Scientist: The target is a GFA family protein: MRLPQTGGCQCGKVRYALTEEPQSVYTCHCTACQRWTSSAFSMGLVVPETAIRLSGVEPKRLQRVADSGRVNTRLVCPECGCWICGIPRDGLVRVRAGSLDDTSWLRPTRHIWTRSKQPWIIFAPSDEVFEAQPPT
The starting design is a 91-residue minibinder: GIDPNKPENIMAMIRTFSREDIEQEMQKLQEFEGESYETAFAVGAIALAIKKIFLANNPGASKDELRQARAQFRQRYSDKELREMVAEARQ

Predicted structure:
Amino acid sequence: MRLPQTGGCQCGKVRYALTEEPQSVYTCHCTACQRWTSSAFSMGLVVPETAIRLSGVEPKRLQRVADSGRVNTRLVCPECGCWICGIPRDGLVRVRAGSLDDTSWLRPTRHIWTRSKQPWIIFAPSDEVFEAQPPT
Amino acid sequence: GIDPNKPENIMAMIRTFSREDIEQEMQKLQEFEGESYETAFAVGAIALAIKKIFLANNPGASKDELRQARAQFRQRYSDKELREMVAEARQ
């Protein structure tokens, strides 16, 4: 793939550029991720916070206190509601992989929380598969 | 009752848990997309400790009340501080 990789929301008002290759492309099959994305799983990519540059309309920050007491923050387009990414945690940002302009190079090789995956899903034999949270 | 806002009480409660106890709580929470295992484990351990202490003090507490108690403790510490606290408790 080529850098920068660009993406954004459905309506085009929130944009970003990724200036580094993702450290990981993954799927999460937990039931919360299924609900948040209205899909069988979420697909995300991980970049350093210094490697994502937002532009256009400023994203809206939606916050929710999770059951652990943790505040989860989603950055969404204020016009169309598309979820773009989270806020930085430990210097890393999780970007919604489907928001890329060019998704042809996406190949998730790491699958987490697969104990709740939809049963029709099959992973390549070489992929890393974790029933729950992966070891470090 | 025991004060769940004091980190020494949380650490003492964590010392009573097995790894399996904490991992079961992690699974119930299912909120750790993209987190390291160490962070998820620390958050799970803290959440379970607060649950045990808070519900002992407040047997009829709602899910929302427990969530707020967890948030009150959680907001005082970074993920790194939680990891260090849990590592110390478990030696």
């Amino acid at each position: 793939m080529r850098l920068p990789q660009t993406g954004g929301c459905q309506c085009g008002k929130v944009r970003y550029a990724l200036t580094e290759e993702p450290q990981s492309v993954y799927t999460c099959h937990c039931t919360a991720c299924q609900r948040w994305t209205s899909s069988a799983f979420s697909m995300g990519l991980v970049v350093p916070e210094t490697a994502i540059r937002l532009s256009g309309v400023e994203p809206k920050r939606l916050q929710r206190v999770a059951d652990s007491g943790r505040v989860n923050t989603r950055l969404v387009c204020p016009e169309c509601g598309c979820w773009i990414c989270g806020i930085p945690r430990d210097g890393l940002v999780r970007v919604r992989a489907g928001s890329l302009d060019d998704t042809s190079w996406l190949r998730p090789t790491r699958h987490i929380w697969t104990r709740s995956k939809q049963p029709w899903i099959i992973f390549a034999p070489s992929d890393e598969v974790f029933e729950a949270q992966p070891p470090t | 009752g025991i004060d769940p806002n004091k980190p020494e009480n949380i650490m003492a409660m964590i010392r009573t848990f097995s790894r399996e106890d904490i991992e079961q709580e992690m699974q119930k929470l299912q909120e750790f997309e993209g987190e390291s295992y160490e962070t998820a484990f620390a958050v799970g351990a803290i959440a379970l400790a607060i649950k045990k202490i808070f519900l002992a003090n407040n047997p009829g507490a709602s899910k929302d009340e427990l969530r707020q108690a967890r948030a009150q403790f959680r907001q005082r510490y970074s993920d790194k501080e939680l990891r260090e606290m849990v590592a110390e408790a478990r030696q």
Where do they meet?

Colleague: The binder's loop from Gln30 to Glu35 lies against target Tyr26, Cys28, Thr31 and Arg94. The flanking helices cover the target's Val65 to Arg70 stretch, as well as its Trp113 and Gln133. All the structures and outcomes here are computed, not measured.

Scientist: The first round mutates the binder with Leu29→Tyr + Gln30→Tyr. Leu29 rests on target Asp67 and Ser68, while Gln30 hydrogen-bonds to target Thr31 and touches Trp113. Is predicted binding enhanced?

Colleague: No, diminished. Tyr29 keeps the same partners, but Tyr30 lies against target Cys30 and Trp113 without bonding to Thr31, and binder Glu31 loses its bonds to the target backbone. Lost hydrogen bonding may be the cost, though neither mutation can be singled out.

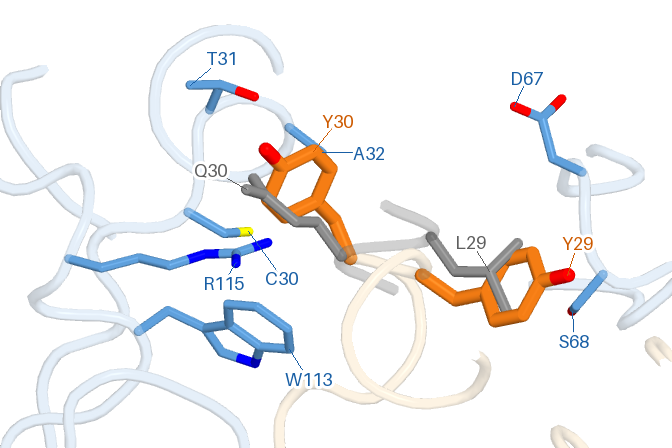
Leu29→Tyr + Gln30→Tyr, with old side chains gray and new ones orange, near target Thr31, Asp67, Ser68 and Trp113 in blue. Here and below, any dashes link polar atoms that lie close in one sampled model; only those that persist from model to model count as bonds in the text.

Scientist: Binder Arg67 touches target Val65 and Ala66 and forms a salt bridge with Asp67. Does Arg67→Gly make the association less stable?

Colleague: Yes, far less stable in the prediction, and no reliable bound arrangement emerges. Glycine removes the side chain behind those contacts and may also loosen the helix.

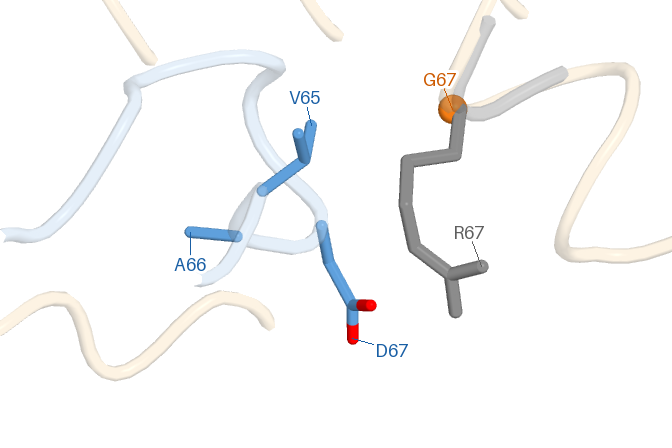
Arg67→Gly beside target Val65, Ala66 and Asp67.

Scientist: Explain what Glu35→His + Arg67→Trp does. It replaces that same arginine, plus a glutamate that pairs with target Arg70 and bonds through its backbone to Gln133.

Colleague: It severely impairs predicted binding, leaving the binder's placement uncertain. Removing charge partners for both target Arg70 and Asp67 is a plausible cause.

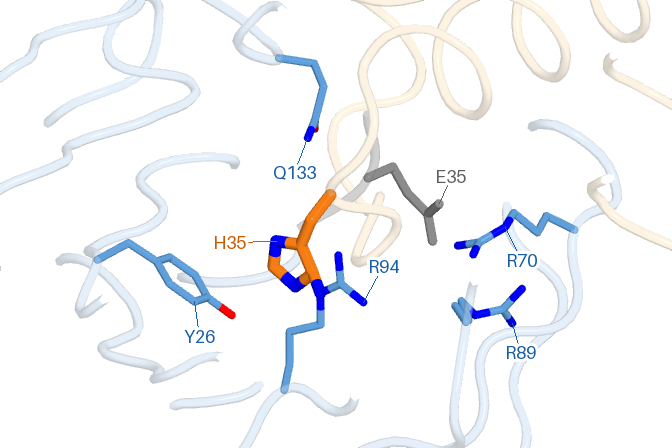
Glu35→His near target Arg70, Arg89 and Gln133.

Scientist: Binder Gly34 bonds through its backbone to target Arg94. The binder's own Arg70 bonds to the backbone of target Asp67 and touches Ser68. What's the verdict on Gly34→Ser + Arg70→Asn?

Colleague: Unfavourable, with much weaker binding expected and no dependable pose. The loop may need glycine's flexibility, or asparagine may be too short; this round cannot separate the two.

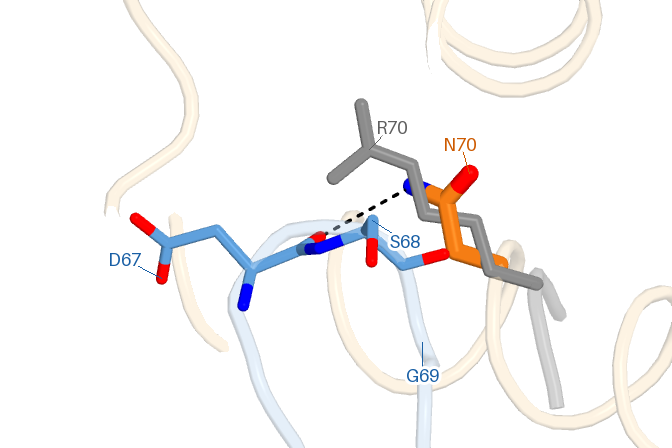
Binder Arg70→Asn beside target Asp67, Ser68 and Gly69.

Scientist: Binder Glu33 hydrogen-bonds to target Tyr26 and Ser42, nestles against Cys28 and Cys33, and pairs with Arg96. Does Glu33→Asn enhance binding?

Colleague: No, predicted binding is diminished. Asn33 makes only a backbone hydrogen bond to target Arg94, and binder Glu31 loses contacts too. A shorter, neutral side chain apparently cannot satisfy this polar pocket.

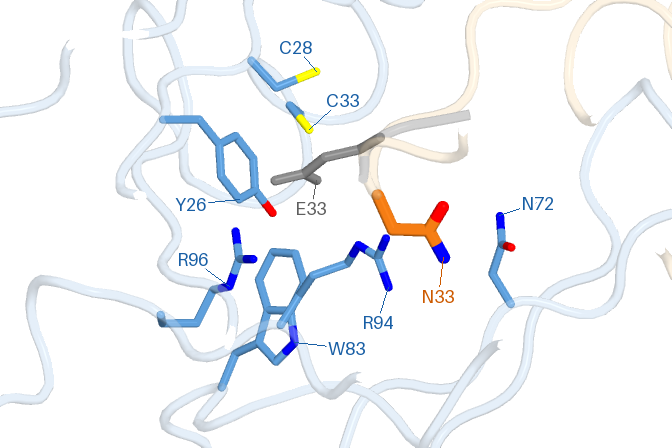
Glu33→Asn among target Tyr26, Cys28, Arg94 and Arg96.

Scientist: Binder Arg19 has no lasting target contact, while Gln27 touches target Trp113 and hydrogen-bonds to Arg115. Does Arg19→Glu + Gln27→Asp destabilize the association?

Colleague: No, the modelled association becomes more stable, and both mutations enter the baseline, the design that later rounds build on. Asp27 forms a salt bridge with target Arg115. That could explain the gain, but Glu19 may also help by making the binder more negative toward an arginine-rich site.

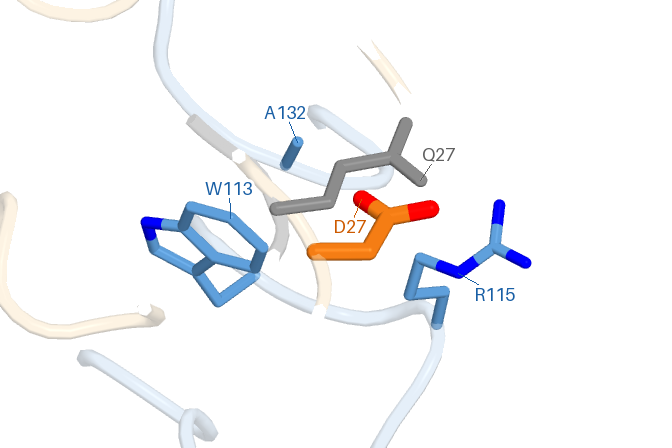
Gln27→Asp near target Trp113, Arg115 and Ala132.

Scientist: Back to binder Arg67, which meets target Val65, Ala66 and Asp67. What does Arg67→Phe do to binding?

Colleague: It impairs predicted binding. Phe67 touches only target Val65, and binder Ala71 leaves target Gly69. A ring offers some packing, but probably cannot replace a positive charge beside target Asp67.

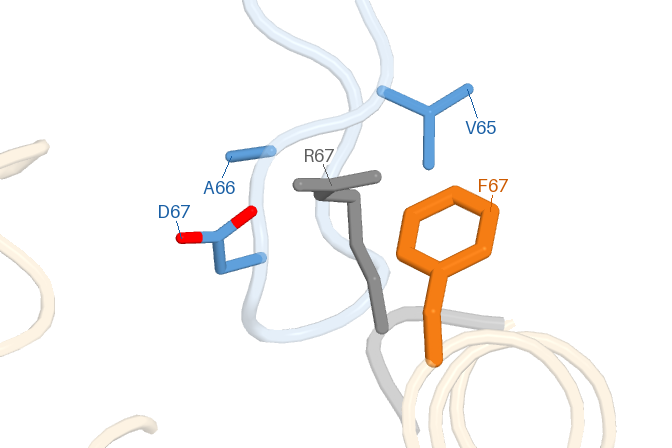
Arg67→Phe beside target Val65, Ala66 and Asp67.

Scientist: What's the verdict on Glu33→Arg? In this baseline the glutamate contacts target Tyr26, Ser42, Cys28 and Cys33.

Colleague: Strongly unfavourable, with much weaker computed binding and no trustworthy placement. A longer, positive side chain probably fits poorly near target Arg94 and Arg96.

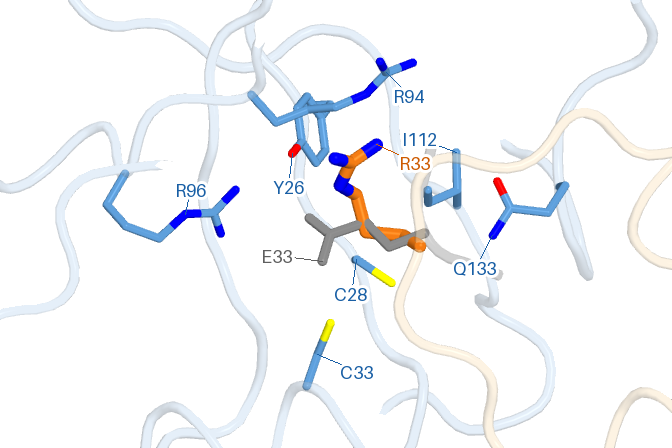
Glu33→Arg among target Tyr26, Cys28, Arg94 and Arg96.

Scientist: Here binder Glu31 only grazes target Ala66, Asp67 and Arg70, and binder Phe32 brushes target Arg70 and Trp113. Is binding enhanced by Glu31→Asp + Phe32→Tyr?

Colleague: No, it is predicted to diminish. Asp31 contacts target Ala66 and hydrogen-bonds to Asn72 and, through its own backbone, Arg70. Tyr32 settles on target Trp113. These contacts look reasonable and don't explain the decline.

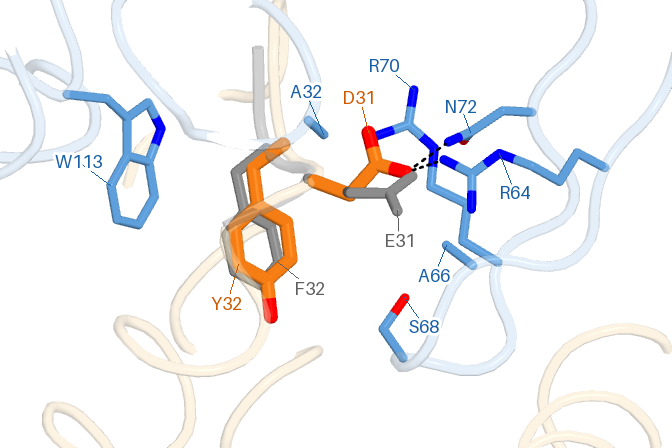
Glu31→Asp + Phe32→Tyr near target Ala66, Arg70, Asn72 and Trp113.

Scientist: Binder Phe17 sits in a loop with no persistent target contact. Does Phe17→Met make the association less stable?

Colleague: No, it becomes more stable in the prediction, so Met17 joins the baseline. It also stays clear of the target. Binder Gln30 gains a bond to the backbone of target Ala32 and leaves Trp113. The effect seems indirect, and its cause is unclear.

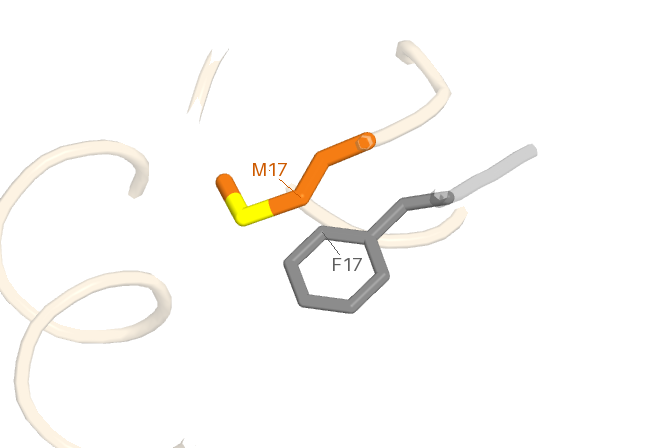
Phe17→Met, with no target residue close enough to draw.

Scientist: Binder Ala40 lies in a helix against target Gln133. Explain what Ala40→His does.

Colleague: It greatly impairs modelled binding. His40 reaches target Trp113 as well as Gln133, but binder Met26 and Glu35 lose hold of that glutamine, and binder Val43 leaves target Arg70. The ring probably crowds a space suited to alanine.

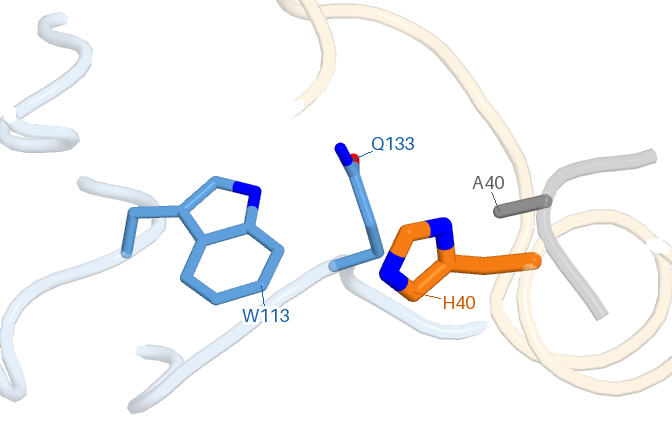
Ala40→His beside target Trp113 and Gln133.

Scientist: Binder Arg74 rests against target Gly69 and Arg70. What's the verdict on Arg74→Ile?

Colleague: Favourable: predicted binding improves, and Ile74 enters the baseline. It keeps both contacts without placing a positive charge beside target Arg70, which now pairs with binder Glu31 and touches binder Phe32. Relief of repulsion likely outweighs Glu31's lost contacts with target Ala66 and Asp67.

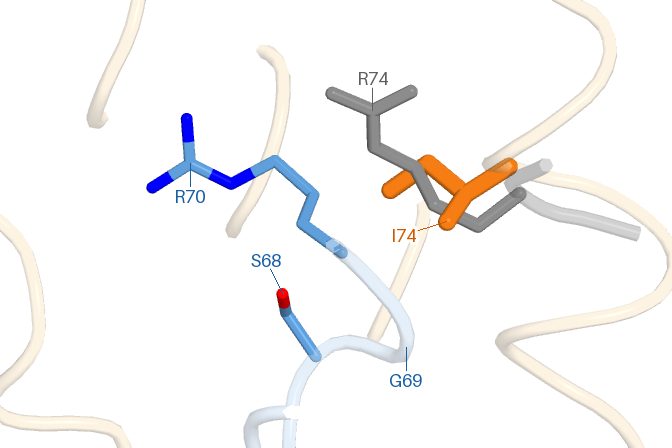
Arg74→Ile near target Ser68, Gly69 and Arg70.

Scientist: Binder Glu38 just skims target Thr136. Does Glu38→Thr enhance binding?

Colleague: No, computed binding is essentially unaltered, so the baseline keeps Glu38. Thr38 finds no regular partner, suggesting that this edge position contributes little.

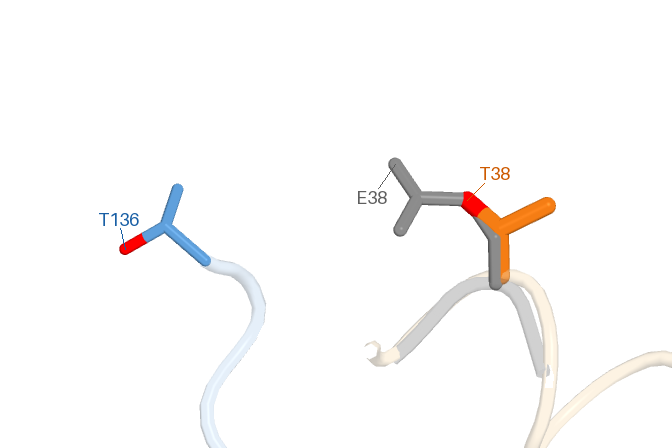
Glu38→Thr near target Thr136.

Scientist: Binder Glu31 now hydrogen-bonds to target Ser68 and pairs with Arg70. Does Glu31→Val destabilize the association?

Colleague: Yes, it is predicted to be far less stable. Val31 makes only glancing contact with target Trp113 and Gln133. Its neighbours rearrange, with binder Met26 and Phe32 losing their links to that glutamine. The glutamate's polar bonds probably hold the loop in position.

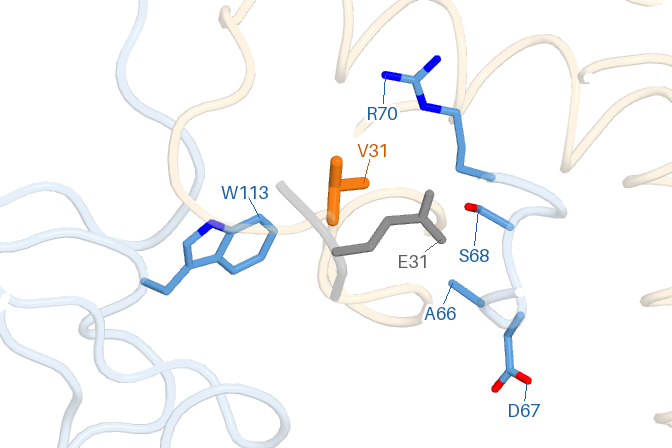
Glu31→Val near target Asp67, Ser68, Arg70 and Trp113.

Scientist: What does Leu29→His do, where the leucine lies on target Asp67 and Ser68?

Colleague: It impairs expected binding. His29 keeps those partners, but binder Met26, Asp27 and Glu31 each lose an interaction. Together with the earlier variant containing Tyr29, this hints that rings here disturb their neighbours.

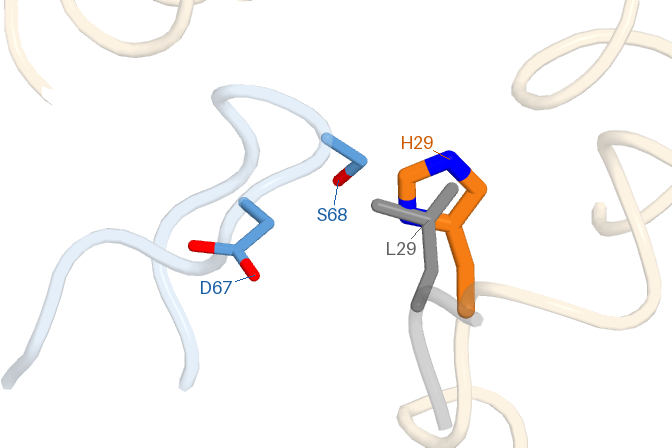
Leu29→His beside target Asp67 and Ser68.

Scientist: Binder Glu35 now pairs with target Arg70 and Arg89 and bonds through its backbone to Gln133. Binder Ile74 touches target Gly69 and Arg70. Is binding enhanced by Glu35→Ser + Ile74→Leu?

Colleague: No, diminished in the prediction. Leu74 keeps the same contacts, while Ser35 retains only the backbone bond, and several nearby contacts shift. The missing salt bridges are the likelier cause, although leucine may contribute.

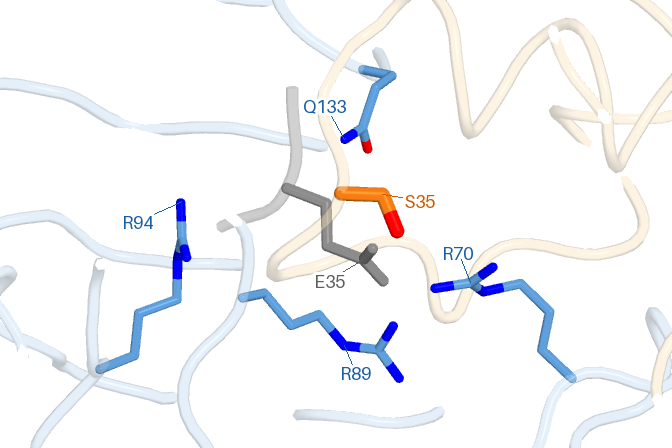
Glu35→Ser near target Arg70, Arg89 and Gln133.

Scientist: Binder Asp27 touches target Trp113 and pairs with Arg115, and binder Arg67 still meets target Val65, Ala66 and Asp67. Does Asp27→Glu + Arg67→Lys make the association less stable?

Colleague: No, modelled stability is about the same, and the baseline stays. Glu27 preserves aspartate's interactions. Lys67 touches the same residues as arginine, though without the salt bridge and close to the like charge of target Arg64. Conserving the charges may suffice, or opposing effects may cancel.

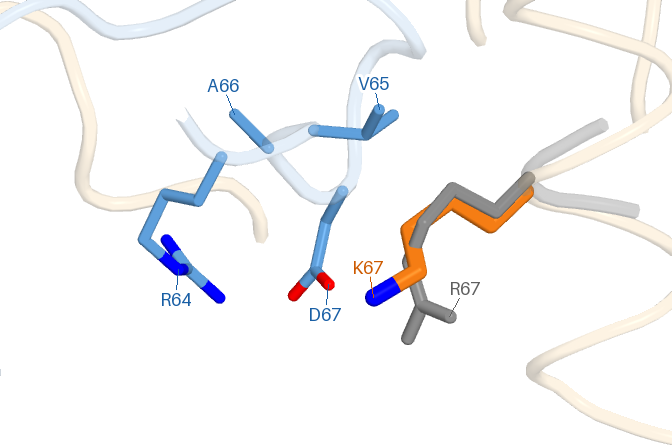
Arg67→Lys beside target Arg64, Val65, Ala66 and Asp67.

Scientist: Which design is best overall?

Colleague: The one carrying Phe17→Met + Arg19→Glu + Gln27→Asp + Arg74→Ile. It has a confidently modelled interface and is predicted to bind far better than the start.
Its sequence is: GIDPNKPENIMAMIRTMSEEDIEQEMDKLQEFEGESYETAFAVGAIALAIKKIFLANNPGASKDELRQARAQFIQRYSDKELREMVAEARQ

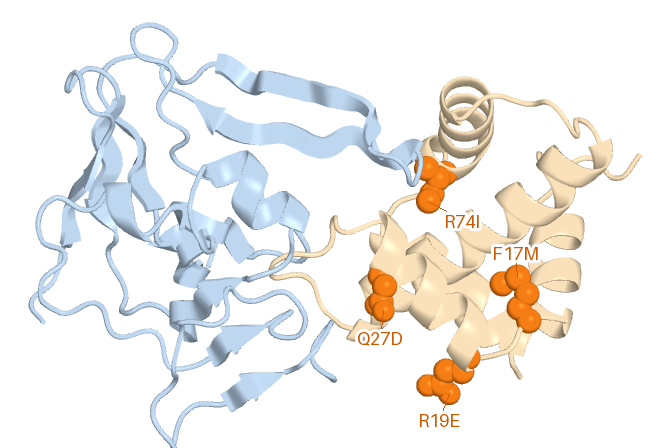
The whole final complex, with the target pale blue, the binder pale orange and side chains that differ from the start as orange spheres.

Scientist: So what does this target want from a binder?

Colleague: The predictions favor an acidic binder loop facing the target's arginines: Glu31 for target Ser68 and Arg70, Glu33 for target Tyr26, Ser42 and Arg96, and Glu35 for target Arg70 and Arg89. On the binder's helices they favor an acid at 27 near target Arg115, a long positive side chain at 67 near target Asp67, and a nonpolar one such as isoleucine at 74 against target Gly69 and Arg70.

They also favor a small residue at binder position 40, leucine at 29 and, for unclear reasons, methionine at 17. Binder Gln30, Gly34 and Arg70 look worth keeping, though each changes only alongside another mutation. The predictions argue against removing the loop's acids, putting rings at 29, 40 or 67, and setting positive charge directly against target Arg70.